The target is an ATP-binding cassette domain-containing protein from Clostridium, possibly a single domain of it: MIEIRRLNKSYKNNVIFNECTISFESNKINFLMGANGQGKTTLFKCLLNLDNYSGEILFDDYKFKDIINNIFAIYDDSPLYLNLTGLQNISIFLERKVSKHEYEAFQNILSNRILERKVREYSYGQKKILSIIIAFLKAPKYLIIDEISNGLDFETMIWLKDNLKLLSKNTTIIATGHQFEFYNNIIDNLYIINDKKIVQVDKKFKDKGLSSVYEQFISKH

The starting binder is a nanobody, numbered sequentially along its chain: EVQLVESGGGQVETGGSLRLSCQASGSGFGLYNMAWFRQRPGKEREFVATIYAFPEVTTYGSSVKGRFTISRDNAKSTVYLQMNSLKPEDTAVYYCYALLNVRESWGQGTQVTVSS

In silico complex, binder last:
């Protein structure tokens, strides 16, 4: 599991987290809900060791530095190397060359030889698909996702749902986004950022739907 | 909805090999993401291997990587798990799994027993 113990994070006078203690369940899709500016991105930066904090964050009793090769992240400013090709990105993250078989399979998803072009030339959707391909091949123990479903067509969204659900059987996933219909039928656990802390919502949330939970706990009249 | 029936389980000595088969019934087998899971005595069900429909990519749990191979024959609507270099800790009930459009289907399982 991913454990957060007494997390404190501030930017000057703006307290984001205050003595936050929570755990995310292993090999599940853990969805994090919160209003804009309430700390979703700040949490992801802390989890990825991209910003300073006090307290502890442990990945199955290990610190980030000990599991860096087992964690992968997908977000708008994705960790992709924009000046390198799609194939070069895959090779770097996997620490091996892509096989001929893998290349041919990926061409069916990313048409027109886009894998041979620099990632800076990719559309928003193409960058997301490339990041998902890397996550599948890398099969990380931990996957952090921000806003993955935005800007994708319907068929790509169905493909993504199935692949995330299956990947989660061997990967601990923390995801966020505002596309609640995308997540309604695939997440296992729901968490809310509220009052500088993170709390887990009762599993009855599945009966209500994510939009209703958002209205109840986050969005005010 | 797909029905899944596993076969090929049994008893084998340490270092031996077995090949599990999972026969699927229903249409559209080539569209299903397929996997094997196992439940060891007193443990929760755990991931073993996946074979995706598109792209046809395989992934493995760390405890079986390099020893087990998942494959599929879409013409026979069958998924296989080739298990080599078997260890006593591989003793479990092995379950076939199928996923399409967020719908999960499970087989009834087949017992694999690895003796010392």
């Amino acid at each position: 599991m991913i454990e957060i113990r007494r997390l404190n994070k501030s930017y000057k006078n703006n307290v984001i987290f205050n003595e936050c203690t929570i755990s995310f369940e292993s090999n599940k899709i853990n969805f994090l809900m919160g209003a804009n500016g309430q700390g979703k991105t700040t949490l992801f930066k802390c989890l990825l060791n991209l910003d300073n904090y006090s307290g502890e964050i442990l990945f199955d009793d290990y610190k980030f530095k000990d599991i860096i090769n087992n964690i992968f992240a997908i977000y708008d400013d994705s960790p992709l190397y924009l000046n390198l090709t799609g194939l070069q990105n895959i090779s770097i993250f996997l620490e091996r060359k892509v096989s001929k078989h893998e290349y041919e399979a990926f061409q069916n998803i990313l048409s027109n030889r886009i894998l041979e072009r620099k990632v800076r030339e990719y559309s928003y959707g193409q960058k997301k698909i490339l990041s998902i391909i890397i996550a599948f091949l890398k099969a990380p123990k931990y996957l952090i996702i921000d806003e993955i479903s935005n800007g994708l067509d319907f068929e790509t969204m169905i493909w993504l749902k199935d692949n995330l659900k299956l990947l989660s059987k061997n990967t601990t996933i923390i995801a966020t986004g505002h596309q609640f219909e995308f997540y309604n039928n695939i997440i296992d656990n729901l968490y809310i950022i509220n009052d500088k802390k993170i709390v887990q919502v009762d599993k009855k949330f599945k009966d209500k739907g994510l939009s209703s939970v958002y209205e109840q706990f986050i969005s005010k009249h | 909805e797909v029905q899944l029936v596993e076969s090929g389980g049994g008893q084998v000595e340490t270092g031996g090999s077995l090949r599990l088969s999972c026969q699927a019934s229903g249409s559209g087998f080539g569209l299903y993401n397929m996997a094997w899971f196992r439940q060891r005595p007193g443990k929760e069900r755990e991931f073993v291997a996946t074979i995706y429909a598109f792209p046809e990519v395989t992934t493995y749990g760390s405890s079986v990587k390099g020893r087990f191979t998942i494959s599929r024959d879409n013409a026979k609507s069958t998924v296989y798990l080739q298990m080599n270099s078997l260890k006593p800790e591989d003793t479990a009930v092995y379950y076939c799994y199928a996923l399409l459009n967020v719908r999960e289907s499970w087989g009834q399982g087949t017992q694999v027993t690895v003796s010392s």

Every structure and binding effect described here is computed rather than measured.

Say we put p.Tyr97Lys into the nanobody: gain, loss or no real change? A predicted loss. In the parent, the best design so far, this CDR3 tyrosine rests against the target's Leu166. The variant has no reliable docking position. Lysine is probably a poor substitute for a ring beside leucine, especially with the target's positive Lys169 nearby.

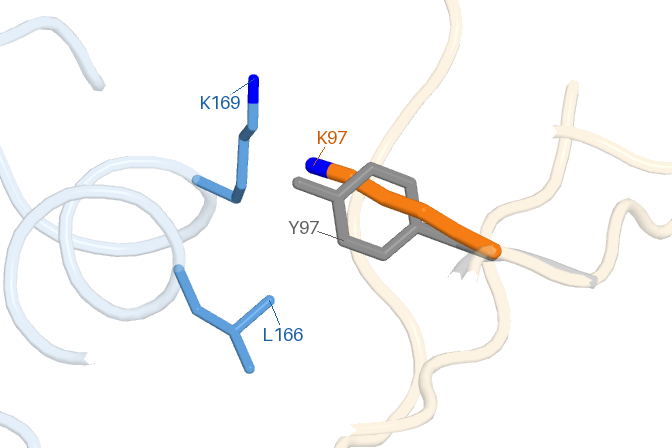
p.Tyr97Lys is overlaid on the parent's pose near Leu166 and Lys169, with the old side chain gray, the new one orange and target residues blue. Each close-up shows one of several predicted models, with close polar atoms joined by dashes; only those that persist from model to model count as bonds in the text.

Where does p.Asn101Ser stand relative to the parent? Behind it in predicted binding. Asn101, in CDR3, makes a backbone hydrogen bond with the target's Asp162. Serine also has a backbone to offer, so that contact does not explain the drop, and the variant's placement is too uncertain to say more.

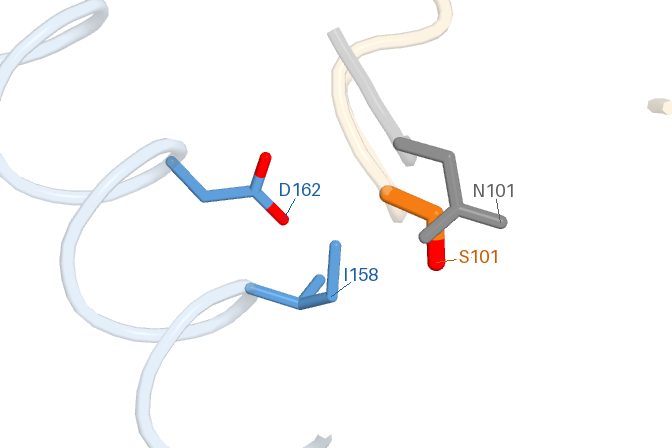
p.Asn101Ser is shown with the target's Ile158 and Asp162.

Do p.Asn33Trp, p.Glu56Tyr, p.Val57Leu and p.Glu104Gln together compromise recognition? Yes, according to the prediction. In the parent, CDR1's Asn33 touches the target's Leu166, CDR2's Glu56 and Val57 graze its His101 and Leu137, and CDR3's Glu104 forms a salt bridge with its Lys169. No dependable complex emerges. Crowding by tryptophan and loss of the glutamate's charge are both plausible causes.

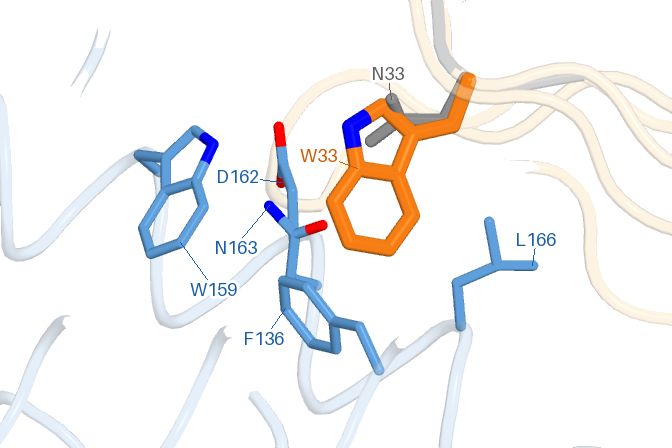
p.Asn33Trp is overlaid on the parent's pose among the target's Phe136, Trp159, Asp162, Asn163 and Leu166.

How do p.Asn33His, p.Phe54Tyr, p.Pro55Phe and p.Glu104Asp affect the favourability of binding? It is predicted to go down, and the binding mode becomes uncertain. In the parent's CDR2, Phe54 makes a backbone hydrogen bond with the target's Trp159, while Pro55 nestles against its Ala105, Phe106, Ile109 and Trp159. Replacing proline could loosen the loop, and the shorter aspartate might miss the target's Lys169, but no edit is tested alone.

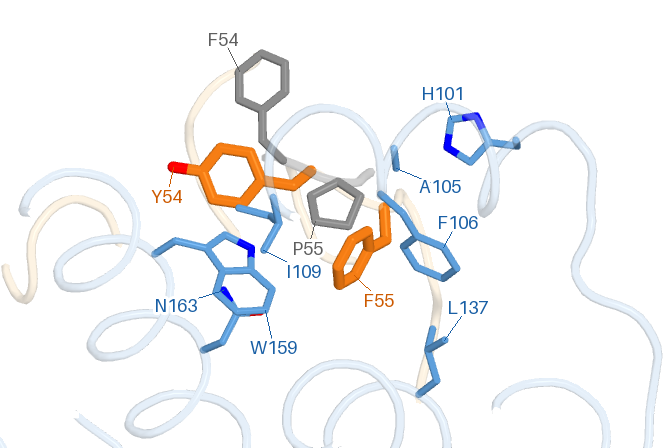
p.Pro55Phe and p.Phe54Tyr are shown with target residues including Ala105, Phe106, Ile109 and Trp159.

Is the combination of p.Thr50Arg, p.Leu100Thr, p.Val102Thr and p.Glu104Gln likely to hurt the interaction? Yes, it is expected to. The parent's Thr50, in CDR2, touches the target's Leu166. In CDR3, Leu100 only brushes the target's Asp162, while Val102 lies against its Lys161, Lys165 and Ile186. Glutamine again removes the charge facing the target's Lys169, but without a trustworthy pose the cause stays open.

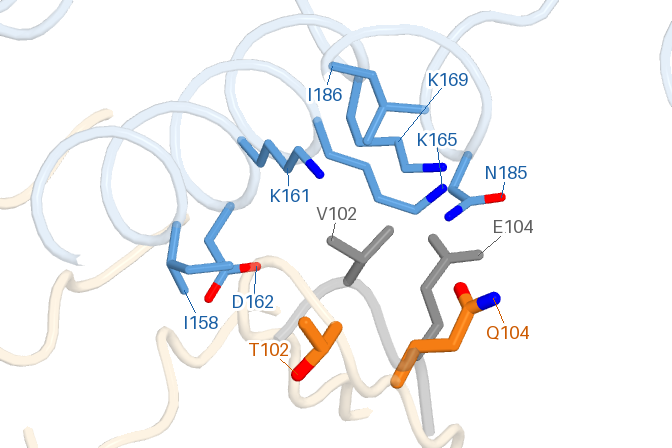
p.Val102Thr and p.Glu104Gln are overlaid on the parent's pose near target residues including Lys161, Lys165, Lys169 and Ile186.

Suppose we introduce p.Gly30Ser, p.Glu56Ala, p.Leu100Arg and p.Val102Leu: what happens to binding? A predicted gain, and this variant becomes the parent. Ala56 settles against the target's His101 and makes a backbone hydrogen bond with it, where glutamate hardly made contact. Leu102 keeps the target's Lys161 and Ile186 and the backbone bond to its Asp162, though it lets go of Lys165. Ser30 has no lasting contact, Arg100 remains marginal, and Pro55 loses the target's Ala105. A smaller residue at 56 may let CDR2 approach more closely, but the credit belongs to the group.

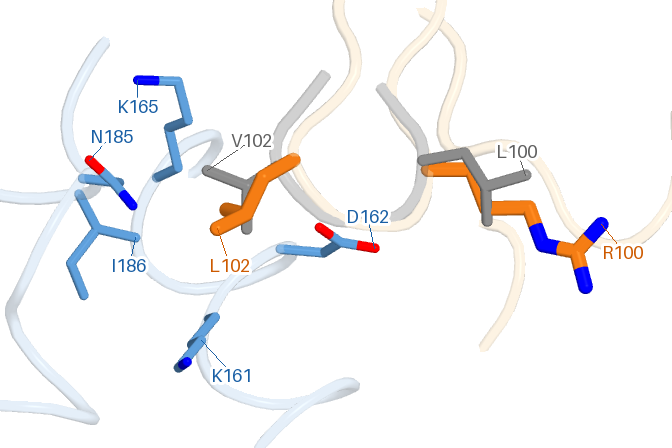
p.Val102Leu and p.Leu100Arg are shown with the target's Lys161, Asp162, Lys165, Asn185 and Ile186.

Where does a variant with p.Tyr52Arg, p.Phe54Trp, p.Arg100Lys and p.Leu102Val stand? Behind the parent in modelled binding. In CDR2, Arg52 keeps the target's Leu166, reaches its Phe136, and hydrogen-bonds to Asn163, which tyrosine rested on. The other new residues keep their predecessors' partners, including the target's Asn108, Ile109 and Trp159 at position 54. The contacts show no obvious defect, though a flexible, charged arginine may suit this greasy spot less than a ring.

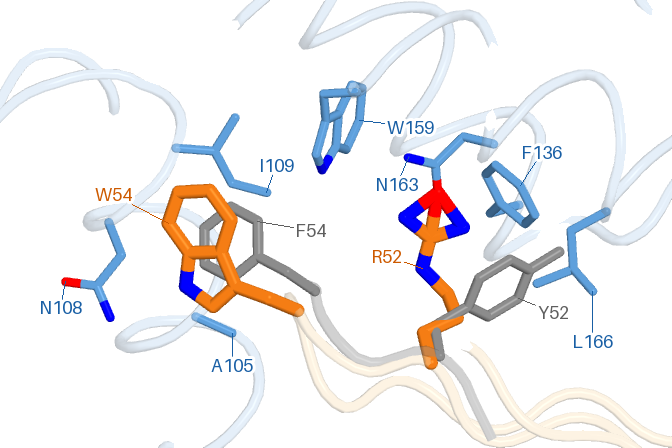
p.Phe54Trp and p.Tyr52Arg are shown with target residues including Ile109, Phe136, Trp159, Asn163 and Leu166.

Does p.Leu31Ser compromise recognition? No, predicted recognition improves, and the edit is carried forward. Neither residue at this CDR1 position holds a contact with the target, but Pro55 regains the target's Ala105. The benefit is presumably indirect, perhaps through how the neighbouring loops settle.

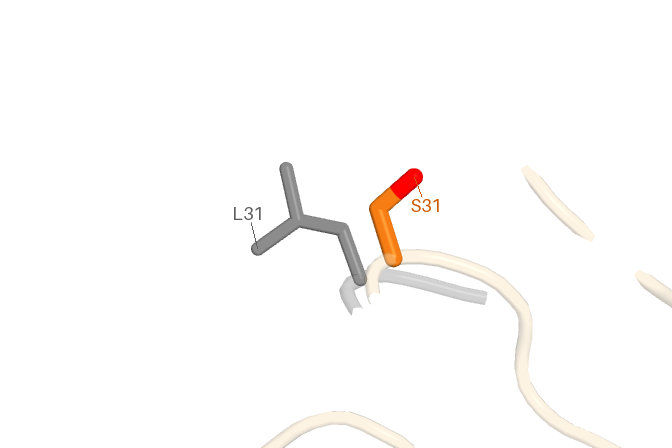
p.Leu31Ser is shown with no target residue close enough to draw.

What do p.Asn33Gln, p.Ala35Val, p.Phe54Pro and p.Tyr97Glu do to the favourability of binding? The computed value falls sharply, with no convincing pose. The parent's Asn33, Ala35 and Tyr97 all sit by the target's Leu166, though Ala35 only skims it. Glutamate would put a charge beside that leucine. Proline at 54 removes the ring that meets the target's Asn108 and Ile109 and cannot donate a backbone hydrogen bond. Several of these changes could contribute.

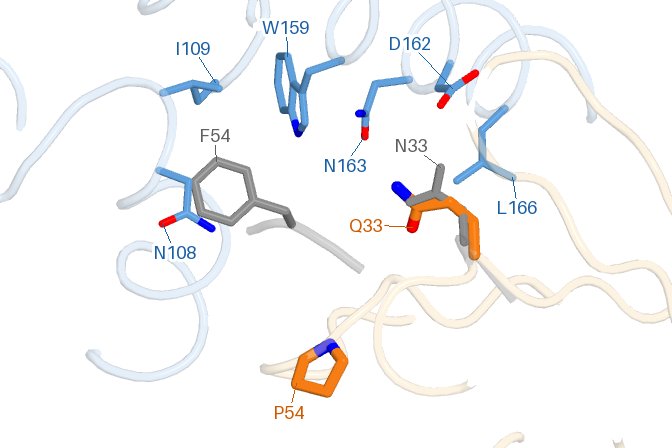
p.Asn33Gln and p.Phe54Pro are shown with target residues including Asn108, Ile109, Trp159 and Leu166.

Is p.Glu104Met likely to hurt the interaction? Yes, badly: predicted binding drops and the nanobody no longer docks reliably. Methionine is about as long as glutamate but neutral, so it cannot form the salt bridge to the target's Lys169. This lone edit suggests that charge matters here. It also fits the earlier setbacks involving glutamine, while the one involving aspartate hints that reach might count too.

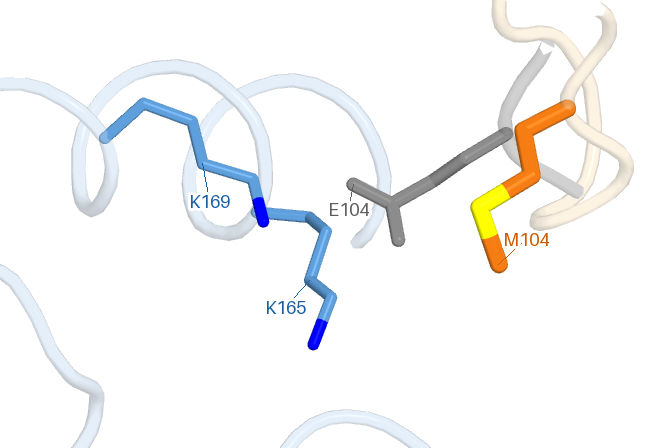
p.Glu104Met is shown with the target's Lys165 and Lys169.

Say we make p.Gly28Ser: gain, loss or no real change? No real change is predicted, so the parent stays. This CDR1 position has no persistent contact with the target either way, and the added hydroxyl apparently finds little to do.

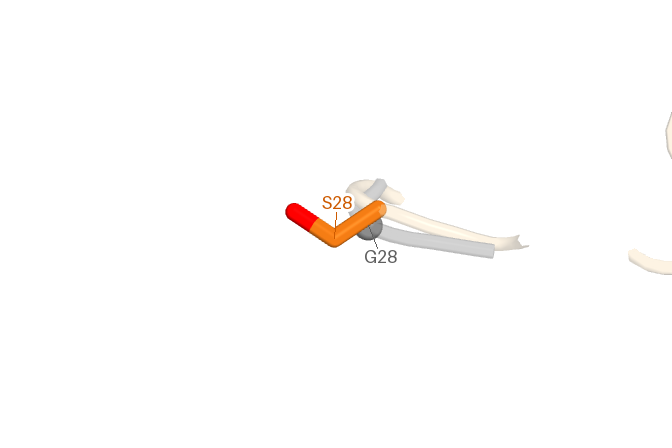
p.Gly28Ser is shown with no target residue within drawing range.

How does p.Leu102Thr compare with the parent? About level in predicted binding, and it is not kept. Threonine retains the target's Lys161, Ile186 and Asp162, gives up packing against its Lys165 and Asn185, and adds a backbone hydrogen bond with Lys165. Elsewhere, Phe47, Asn101 and Glu104 pick up the target's Lys169, Ile158 and Lys165, respectively, while Ala56 loses its bond to the target's His101. These exchanges seem to cancel.

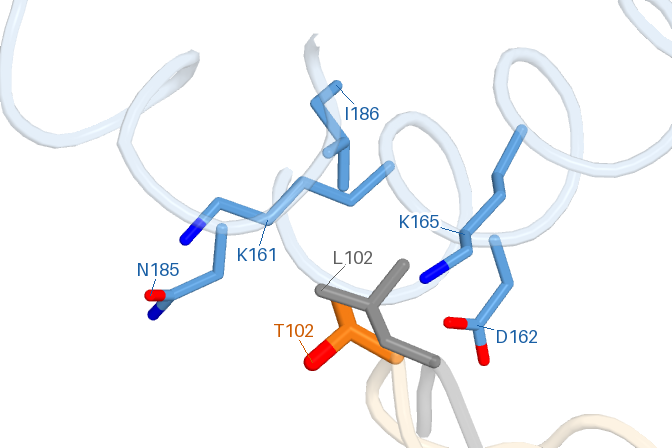
p.Leu102Thr is shown with the target's Lys161, Asp162, Lys165, Asn185 and Ile186.

Does p.Thr50Arg on its own compromise recognition? No, predicted recognition improves greatly, making this the new parent. Threonine touched only the target's Leu166. Arginine lies along both Leu166 and Leu167 and hydrogen-bonds to the Leu166 backbone and to Asn170. Its long stem and polar tip seem well matched to greasy side chains bordered by hydrogen-bond acceptors. Phe54 also comes to rest on the target's Trp159, switching its backbone bond from that residue to Asn163, and Thr59 reaches the target's Leu137. The same edit appeared earlier in an unsuccessful group on a different parent, so a group's result can hide a useful change.

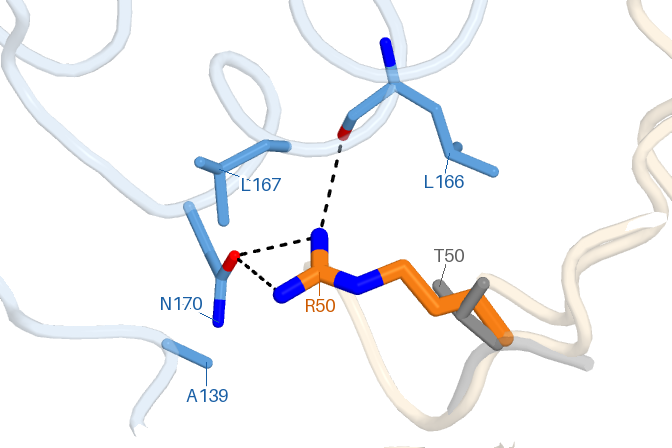
p.Thr50Arg is shown with the target's Ala139, Leu166, Leu167 and Asn170.

How do p.Pro55Leu, p.Ala56Gln, p.Leu99Phe and p.Leu102Tyr affect the favourability of binding? It is predicted to plunge. Leu55 trades the target's Ala105 and Trp159 for Phe106 and Phe136, while Gln56 keeps the backbone bond to its His101. In CDR3, Phe99 loses the target's Leu166, and Tyr102 hydrogen-bonds to its Lys161 but loses Lys165 and the backbone bond to Asp162. Phe54 and Thr59 shed contacts too. All the replacements are bulkier, and together they may push both loops out of register.

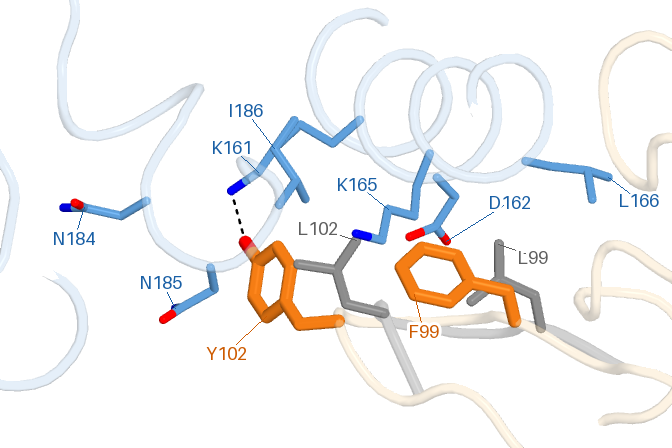
p.Leu102Tyr and p.Leu99Phe are shown with target residues including Lys161, Asp162, Lys165, Leu166 and Ile186.

Is p.Tyr52Ile likely to hurt the interaction? Yes, the predicted loss is large. Tyrosine lies across the target's Asn163 and Leu166, whereas isoleucine reaches only its Phe136. Despite some new contacts nearby, Arg50 loses its bond to the target's Leu166 backbone, and Phe54 stops packing against Trp159 and moves its backbone bond back there from Asn163. The flat ring probably braces its CDR2 neighbours in a way that a branched side chain cannot.

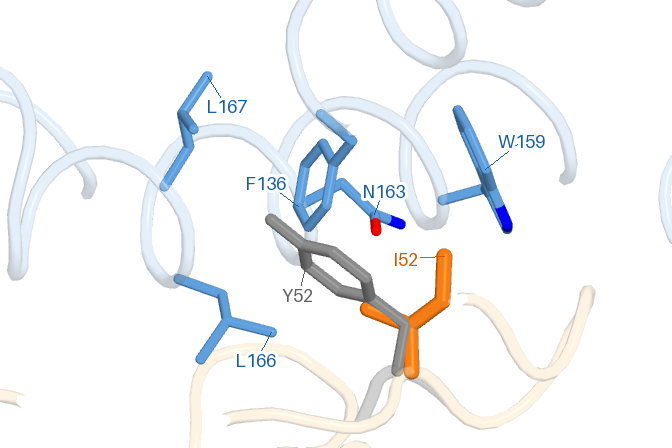
p.Tyr52Ile is shown with the target's Phe136, Trp159, Asn163, Leu166 and Leu167.

The best design carries p.Gly30Ser, p.Leu31Ser, p.Thr50Arg, p.Glu56Ala, p.Leu100Arg and p.Val102Leu. It is predicted to bind far better than the start, with a confidently modelled interface: EVQLVESGGGQVETGGSLRLSCQASGSGFSSYNMAWFRQRPGKEREFVARIYAFPAVTTYGSSVKGRFTISRDNAKSTVYLQMNSLKPEDTAVYYCYALRNLRESWGQGTQVTVSS

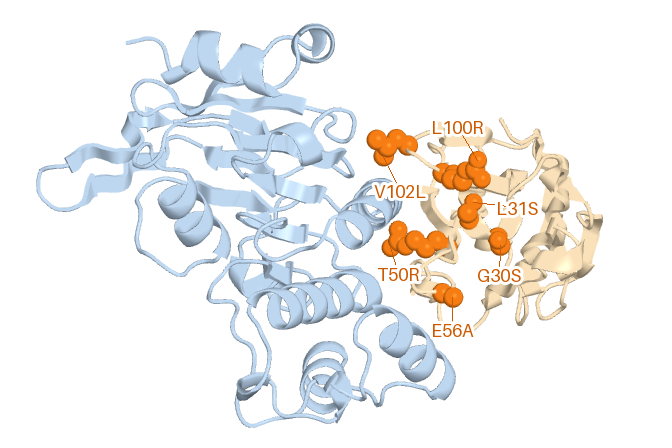
The final complex shows the target in pale blue, the binder in pale orange and the side chains that differ from the start as orange spheres.

The predictions favor a binder that surrounds the target's helical Leu166, using Arg50 for reach and hydrogen bonds, tyrosines at 52 and 97, and leucine at 99. They favor Glu104 opposite the target's Lys169, and Asn101 beside its Asp162. Position 102 accepts leucine or threonine, both keeping a backbone bond to that aspartate. With less direct evidence, they favor Phe54 and Pro55 against the target's Ile109 and Trp159, and a small residue at 56 near its His101. The framework's Phe37 and Phe47, never edited, cover the target's Lys169 and Asn170. Away from the interface, serine is preferred to leucine at 31.

The changes to avoid, in these models, are neutralising position 104, removing the rings at 52 or 97, shortening 101 to serine, and enlarging several contact residues at once.